Engineer: The site on this Bdellovibrio STAS domain-containing protein mixes nonpolar side chains with positive charges and exposed backbone. How does a nanobody cover the greasy parts while giving the polar groups partners?

Target sequence: MSVKVDHVILKDQNLARVSLAGLLENDEKALTELAIPAALDLHLHLEQLRGINSLGVRAFVNWSSKLKNPKIMIHDAPKAFVDQINMVDGFLPPQTRMRSFFVPYYSEATGEETQVQFTIGINFYLYEGQWKFSFPEVHDSRGNLMSVDIQPERYFRFLNKMK

Starting nanobody: QVQLVESGGGSVQAGGSLRLSCAASGYTSSIDAMAWFRQAPGKGDERVAVILLDDGRTNYADSVKGRFTISQDNAKNTVYLQMNSLKPEDTALYYCASMELFSPRGSYSNWGQGTQVTVSS

Folding the sequences together gives this model.
Amino acid sequence: MSVKVDHVILKDQNLARVSLAGLLENDEKALTELAIPAALDLHLHLEQLRGINSLGVRAFVNWSSKLKNPKIMIHDAPKAFVDQINMVDGFLPPQTRMRSFFVPYYSEATGEETQVQFTIGINFYLYEGQWKFSFPEVHDSRGNLMSVDIQPERYFRFLNKMK
Amino acid sequence: QVQLVESGGGSVQAGGSLRLSCAASGYTSSIDAMAWFRQAPGKGDERVAVILLDDGRTNYADSVKGRFTISQDNAKNTVYLQMNSLKPEDTALYYCASMELFSPRGSYSNWGQGTQVTVSS
């Protein structure tokens, strides 16, 4: 199943909201056919994006590199999307900022997994040129403390591209 | 330019309370978060509280959890810091900062001049 793309124009907020759900694959046409006025700010909501393959990366870059919207904000980027930001130079236009993204957590005791929302100004922020992080304490269904399921030095490197 | 003006500092005995205010003026439509920092003598700066202006979510330093509360009045672009059960260790210059997500640095870019809080034992 290819990606589902929805959008809504919120003129009273000078804003276009775009939502991506499912698997982003060879879907450039679905993205480029969006009628998004270039004068509006753009919010991209990714909470239902489940994956992106190599054709999806090309489709996304081809679409996003042409965006002229003055401000682009990313909401709830899943790990699959964050990984592409880390691996692909130019994956996002330079006027893009990260409002929130997911960090996977894992329980060694039960094997349970969960996705934890990290939000700018709460879980990550710049202070004196360095990114500071606040990791929520998360417990599994049996009360055991869960651990992050990423290497922070690698997973958070994308933030240096967005400053 | 966003300007931040703090008020409400002063002297109080240990166990007492103070309420700080930070009023933002200027172009405020770009402010995404406001925070309170403090600088105690001989120590580095500490972020004591933060609030996201769009949804009201907050976060606190461990040293003040349960004692301090940050809140907002969006109609006035003002945030408050209610400080209860004050301790001598809370003595510091308290100053507010605003975060503009689309600032070139993506960080707290506007800072107030601060208001002194002194807690005597």

Analyst: It starts with CDR2 near target R99 and I122, CDR3 stretching from target K71 to L126, and framework residues against target Y125 and Y127. The structures, and whether each swap helps or harms binding, are computed predictions that no measurement has checked. Numbering is sequential along each chain.

Engineer: What does R57F do in the binder's CDR2?

Analyst: Predicted binding is weaker than at the start. Arginine hydrogen-bonds to target Q117 and T119, whereas phenylalanine only rests against I122. Losing those bonds probably outweighs any relief from removing a positive charge near target R99.

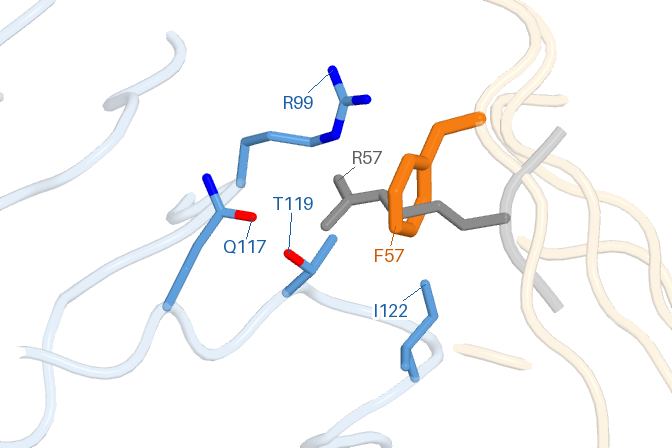
R57F near target R99, Q117, T119 and I122, with the old side chain gray, the new one orange and target residues blue. Dashes in these pictures mark polar contacts in a single prediction; the text counts only contacts that most of the models share.

Engineer: And L52W in CDR2 with F102E in CDR3?

Analyst: That is a large predicted loss. Tryptophan reaches more of the target than leucine, but glutamate gives up phenylalanine's packing on target K71, I72, M73 and R97. The salt bridges from binder D54 and D55 to target R99 also disappear. Either swap could be responsible.

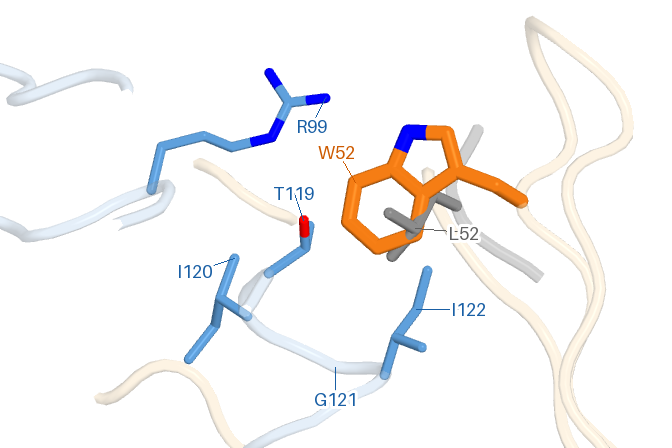
L52W with target R99, T119, I120 and I122.

Engineer: Suppose R57E is paired with F102W.

Analyst: Predicted affinity is essentially unchanged, so the starting design stays. Tryptophan covers the same patch as phenylalanine, while glutamate trades the bonds to target Q117 and T119 for contact with I122. The swaps may each be neutral, or they may cancel.

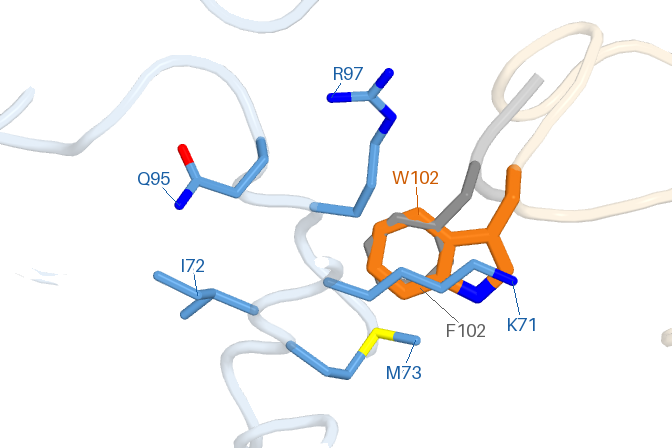
F102W with target K71, I72, M73 and R97.

Engineer: What about M99L in the binder's CDR3?

Analyst: It gives a predicted gain and becomes the best design so far. Methionine touches target I120 and G121, and leucine only I120, but nearby binder L101 adds contacts with target M98 and R99. Leucine may help the loop settle, though contacts are lost elsewhere too.

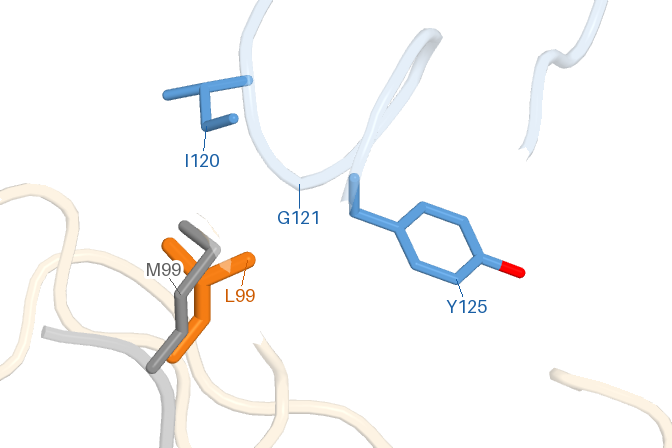
M99L with target I120, G121 and Y125.

Engineer: Keeping that leucine, how does F102Q fare?

Analyst: Predicted affinity falls sharply. Glutamine only grazes target K71, and both salt bridges to target R99 are lost. A flexible polar side chain seems unable to hold the loop where the nonpolar ring does.

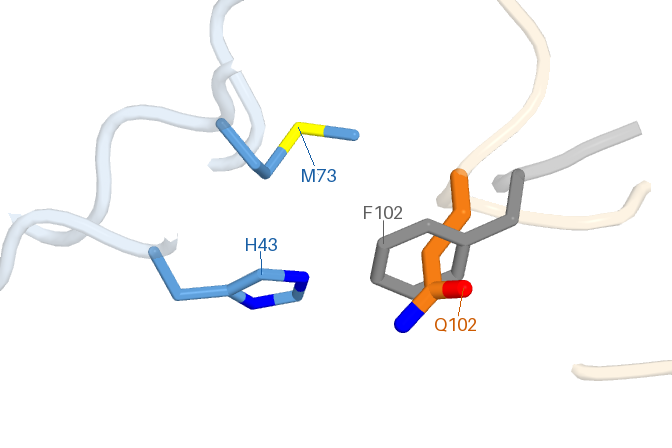
F102Q with target H43 and M73, the old binder overlaid on the new pose.

Engineer: What happens with L99F and Y108A together in CDR3?

Analyst: This mutant comes out far ahead in the prediction, and both swaps carry forward into the best design so far. Binder position 99 moves its packing from target I120 to G121 and Y125, which binder Y108 previously covered. The alanine just brushes target L126. Removing one ring plausibly makes room for the other, but the credit belongs to the pair.

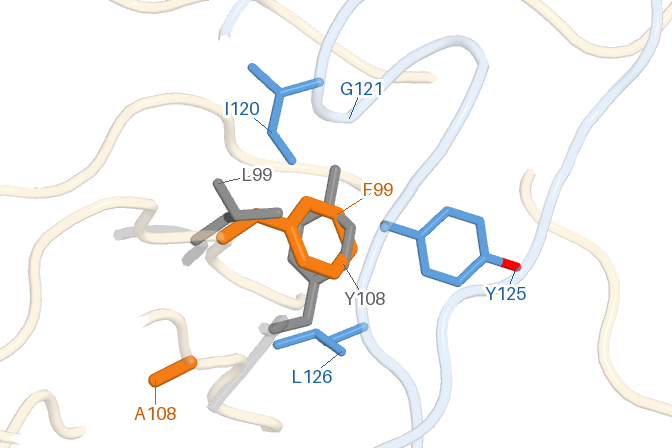
L99F and Y108A with target I120, G121, Y125 and L126.

Engineer: On that background, what of D55E in CDR2 with L101H in CDR3?

Analyst: Predicted binding weakens. Glutamate keeps the salt bridge to target R99. Histidine retains much of leucine's packing and adds a bond to the backbone of target M98, while binder F102 loses target I72. The contacts do not clearly explain the loss, though burying a more polar side chain may cost something.

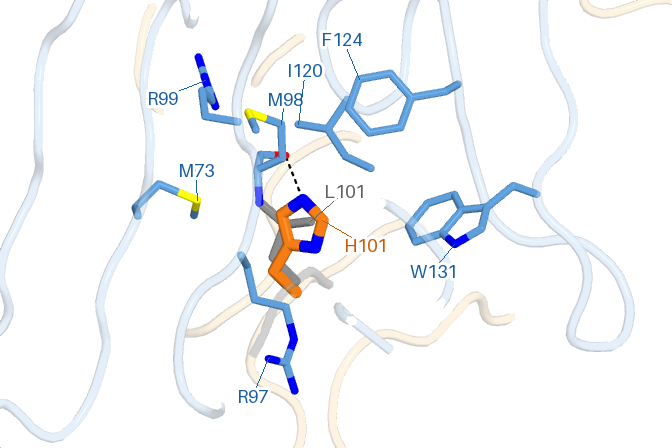
L101H with target M73, R97, M98 and I120.

Engineer: How about A33Y in CDR1 with F102H?

Analyst: The pair comes out behind in the prediction. Tyrosine lies against target I120, G121 and Y125, where alanine hardly reaches, and histidine bonds to the backbone of target I72 and Q95. However, binder R47 and V50 lose their packing on target I122, so the new contacts may come at the expense of better ones.

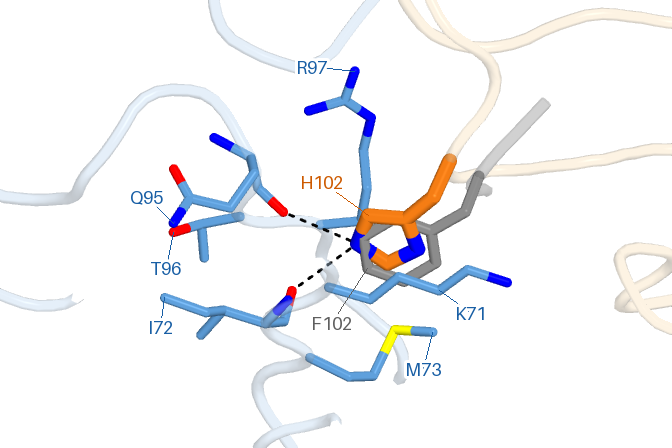
F102H with target K71, I72, M73, Q95 and R97.

Engineer: And proline there, F102P?

Analyst: Predicted binding holds about level, and phenylalanine stays. Proline leaves the old patch for a nonpolar one formed by target M98, F124, W131, L159 and M162, with a backbone hydrogen bond to M98. This alternative seat apparently compensates.

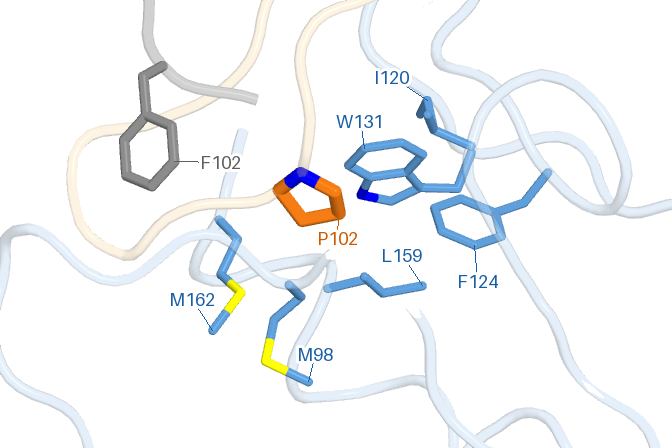
F102P with target M98, F124, W131, L159 and M162, the old binder overlaid on the new pose.

Engineer: Further along CDR3, what does S109Y do?

Analyst: It brings a large predicted loss. Serine sits against target L126 and hydrogen-bonds to its backbone. Tyrosine gives up both interactions and lies on target Y125 instead, probably because its hydroxyl is too far out to serve the same role.

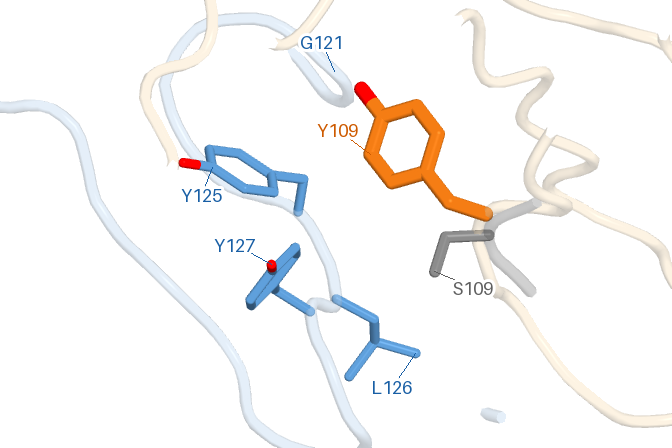
S109Y with target Y125, L126 and Y127.

Engineer: What if F102D comes with S109G?

Analyst: Predicted binding is far weaker, and the mutant cannot be placed reliably on the target, so its contacts are unknown. The swaps remove both the ring that covers target M73 and the hydroxyl that bonds to target L126, which may loosen CDR3 at two points.

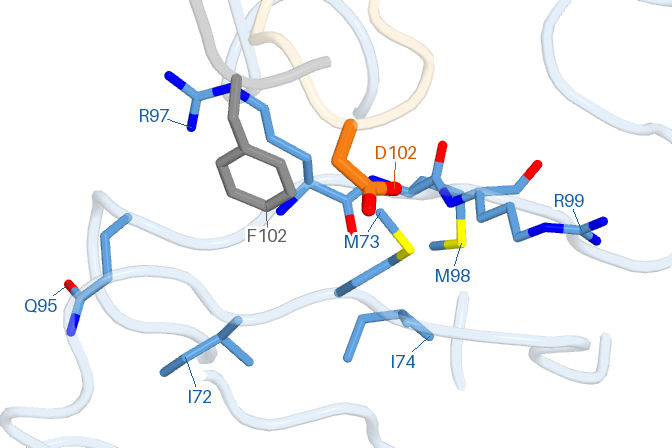
F102D with target I72, M73 and R97, the mutant overlaid on the earlier design's pose.

Engineer: And F102D alone?

Analyst: Predicted affinity falls, though less steeply. Aspartate forms a salt bridge with target R97 but abandons K71, I72 and M73, and the charge pair seems not to repay that packing. The comparison suggests that S109G adds to the damage in the double mutant.

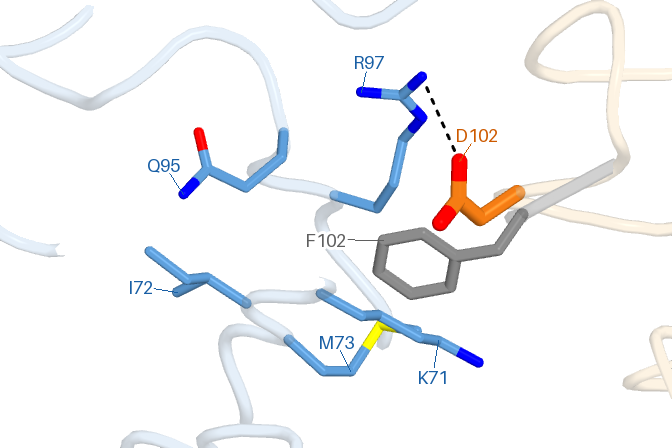
F102D with target K71, I72, M73 and R97.

Engineer: What does the binder's F99A swap show?

Analyst: It lands far behind in the prediction. Alanine makes no lasting contact where phenylalanine covers target G121 and Y125, the pose shifts, and binder R47 and V50 stop packing against target I122. The ring appears to help position the wider interface.

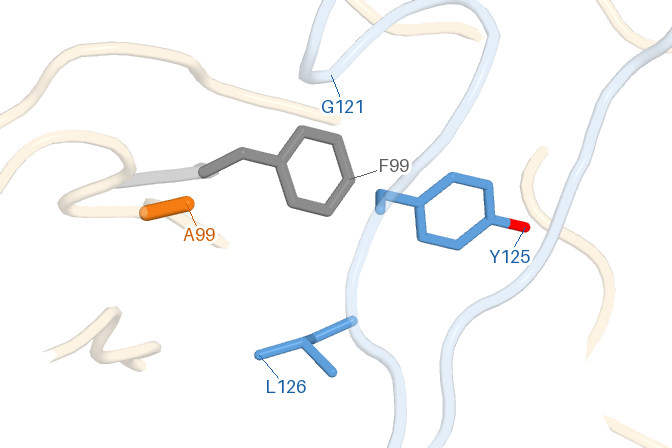
F99A with target G121, Y125 and L126.

Engineer: How does S109N compare with the best design so far?

Analyst: Predicted binding is much weaker. Asparagine still touches target L126 but lacks serine's bond to its backbone. As with tyrosine, being able to donate a hydrogen bond seems insufficient without the matching length and geometry.

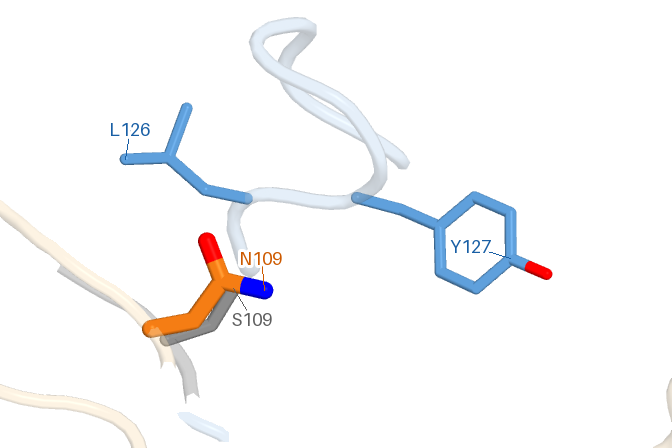
S109N with target L126 and Y127.

Engineer: Back in CDR2, what about V50Y?

Analyst: The predicted loss is large. Valine fits against target G121 and I122, while tyrosine keeps only I122. That small change in contacts hardly explains the size of the loss, but the ring may be too bulky beside this target loop.

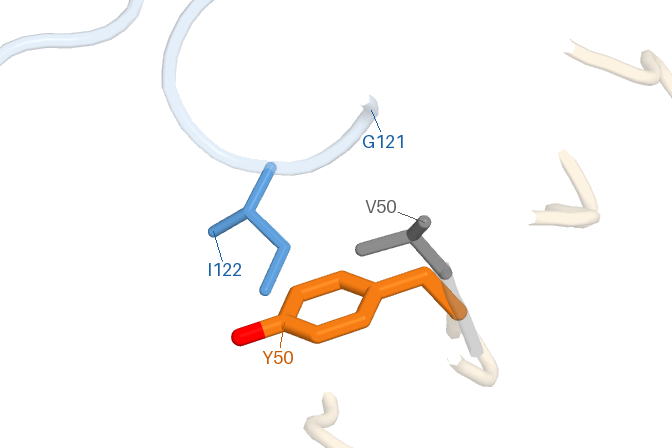
V50Y with target G121 and I122.

Engineer: And F99M, restoring the binder's original residue?

Analyst: Predicted affinity drops. Methionine reaches target I120, Y125 and L126 but misses G121, and binder L101 and F102 each lose some packing. With alanine at binder position 108, a flexible nonpolar chain seems to replace the ring only partly.

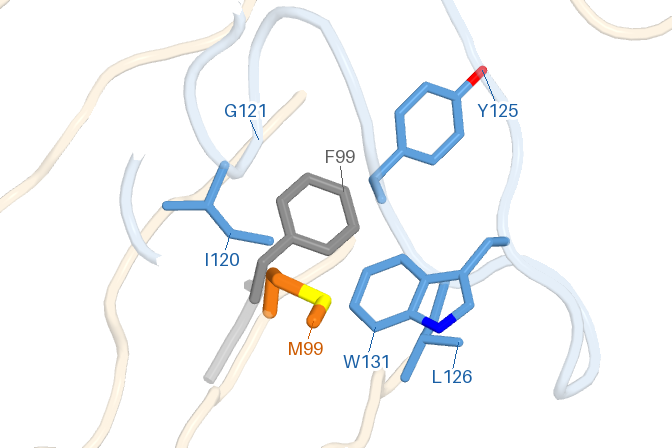
F99M with target I120, G121, Y125 and L126.

Engineer: What comes of G106D with A108Y in CDR3?

Analyst: It is a predicted loss. Unlike glycine, aspartate forms a salt bridge with target R99 and contacts I120 and W131, while the restored tyrosine engages target G121 and Y125. Yet the pose shifts, and binder D54 loses its own bridge to R99. The new residues may compete with existing contacts, and their effects cannot be separated.

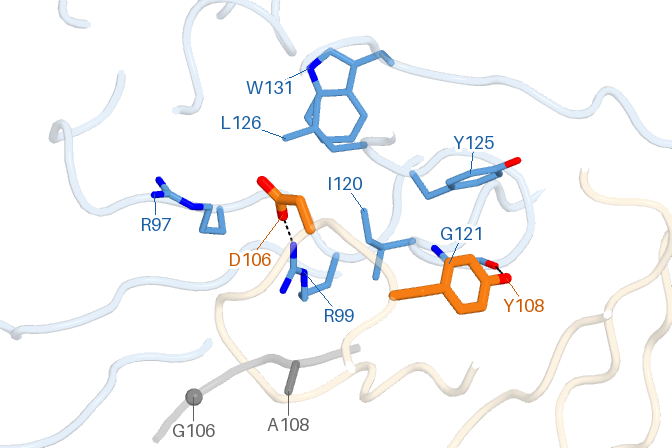
G106D and A108Y with target R99, G121, Y125 and W131, the old binder overlaid on the new pose.

Engineer: What about reversing a CDR3 charge with R105E?

Analyst: The prediction shows no real change in binding, and arginine stays. Neither side chain holds a steady contact with the target, which probably explains the indifference.

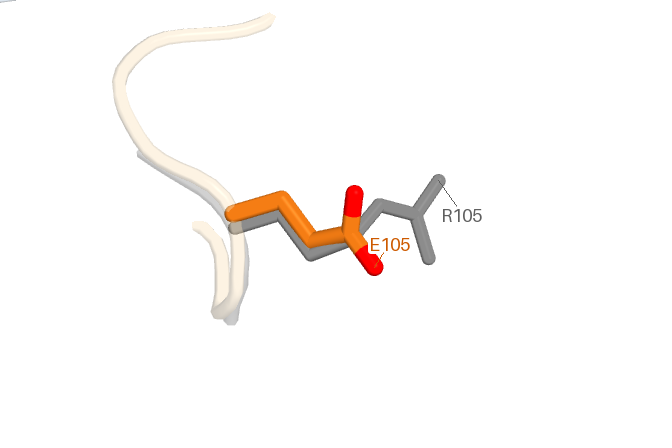
R105E, with no target residue near enough to draw.

Engineer: Which design is best overall?

Analyst: It is the one carrying M99F and Y108A relative to the start. Its predicted binding is far stronger, and its interface is modelled with confidence.

Final sequence: QVQLVESGGGSVQAGGSLRLSCAASGYTSSIDAMAWFRQAPGKGDERVAVILLDDGRTNYADSVKGRFTISQDNAKNTVYLQMNSLKPEDTALYYCASFELFSPRGSASNWGQGTQVTVSS

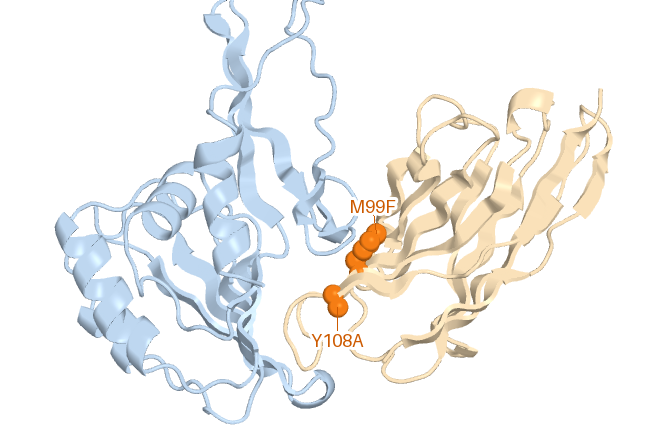
The final complex, with the target pale blue, the binder pale orange and the side chains that differ from the start as orange spheres.

Engineer: So what does this target want from a binder?

Analyst: The predictions favor phenylalanine at binder position 99, lying on target G121 and Y125, accompanied by alanine at binder 108. They favor serine at binder 109 to bond with the backbone of target L126, and compact valine at binder 50 against target G121 and I122. Binder 102 does best when nonpolar: phenylalanine serves, proline matches it on a different patch, and tryptophan looks tolerable, though it appears only in a pair.

Around these, the best design keeps L101 against target R97 and I120, D54 and D55 paired with target R99, and R57 bonded to target Q117 and T119. On the binder, the predictions argue against polar or acidic residues at 102, tyrosine's bulk at 50, longer side chains at 109 and a small one at 99. They also caution against adding contacts that displace those already holding the pose.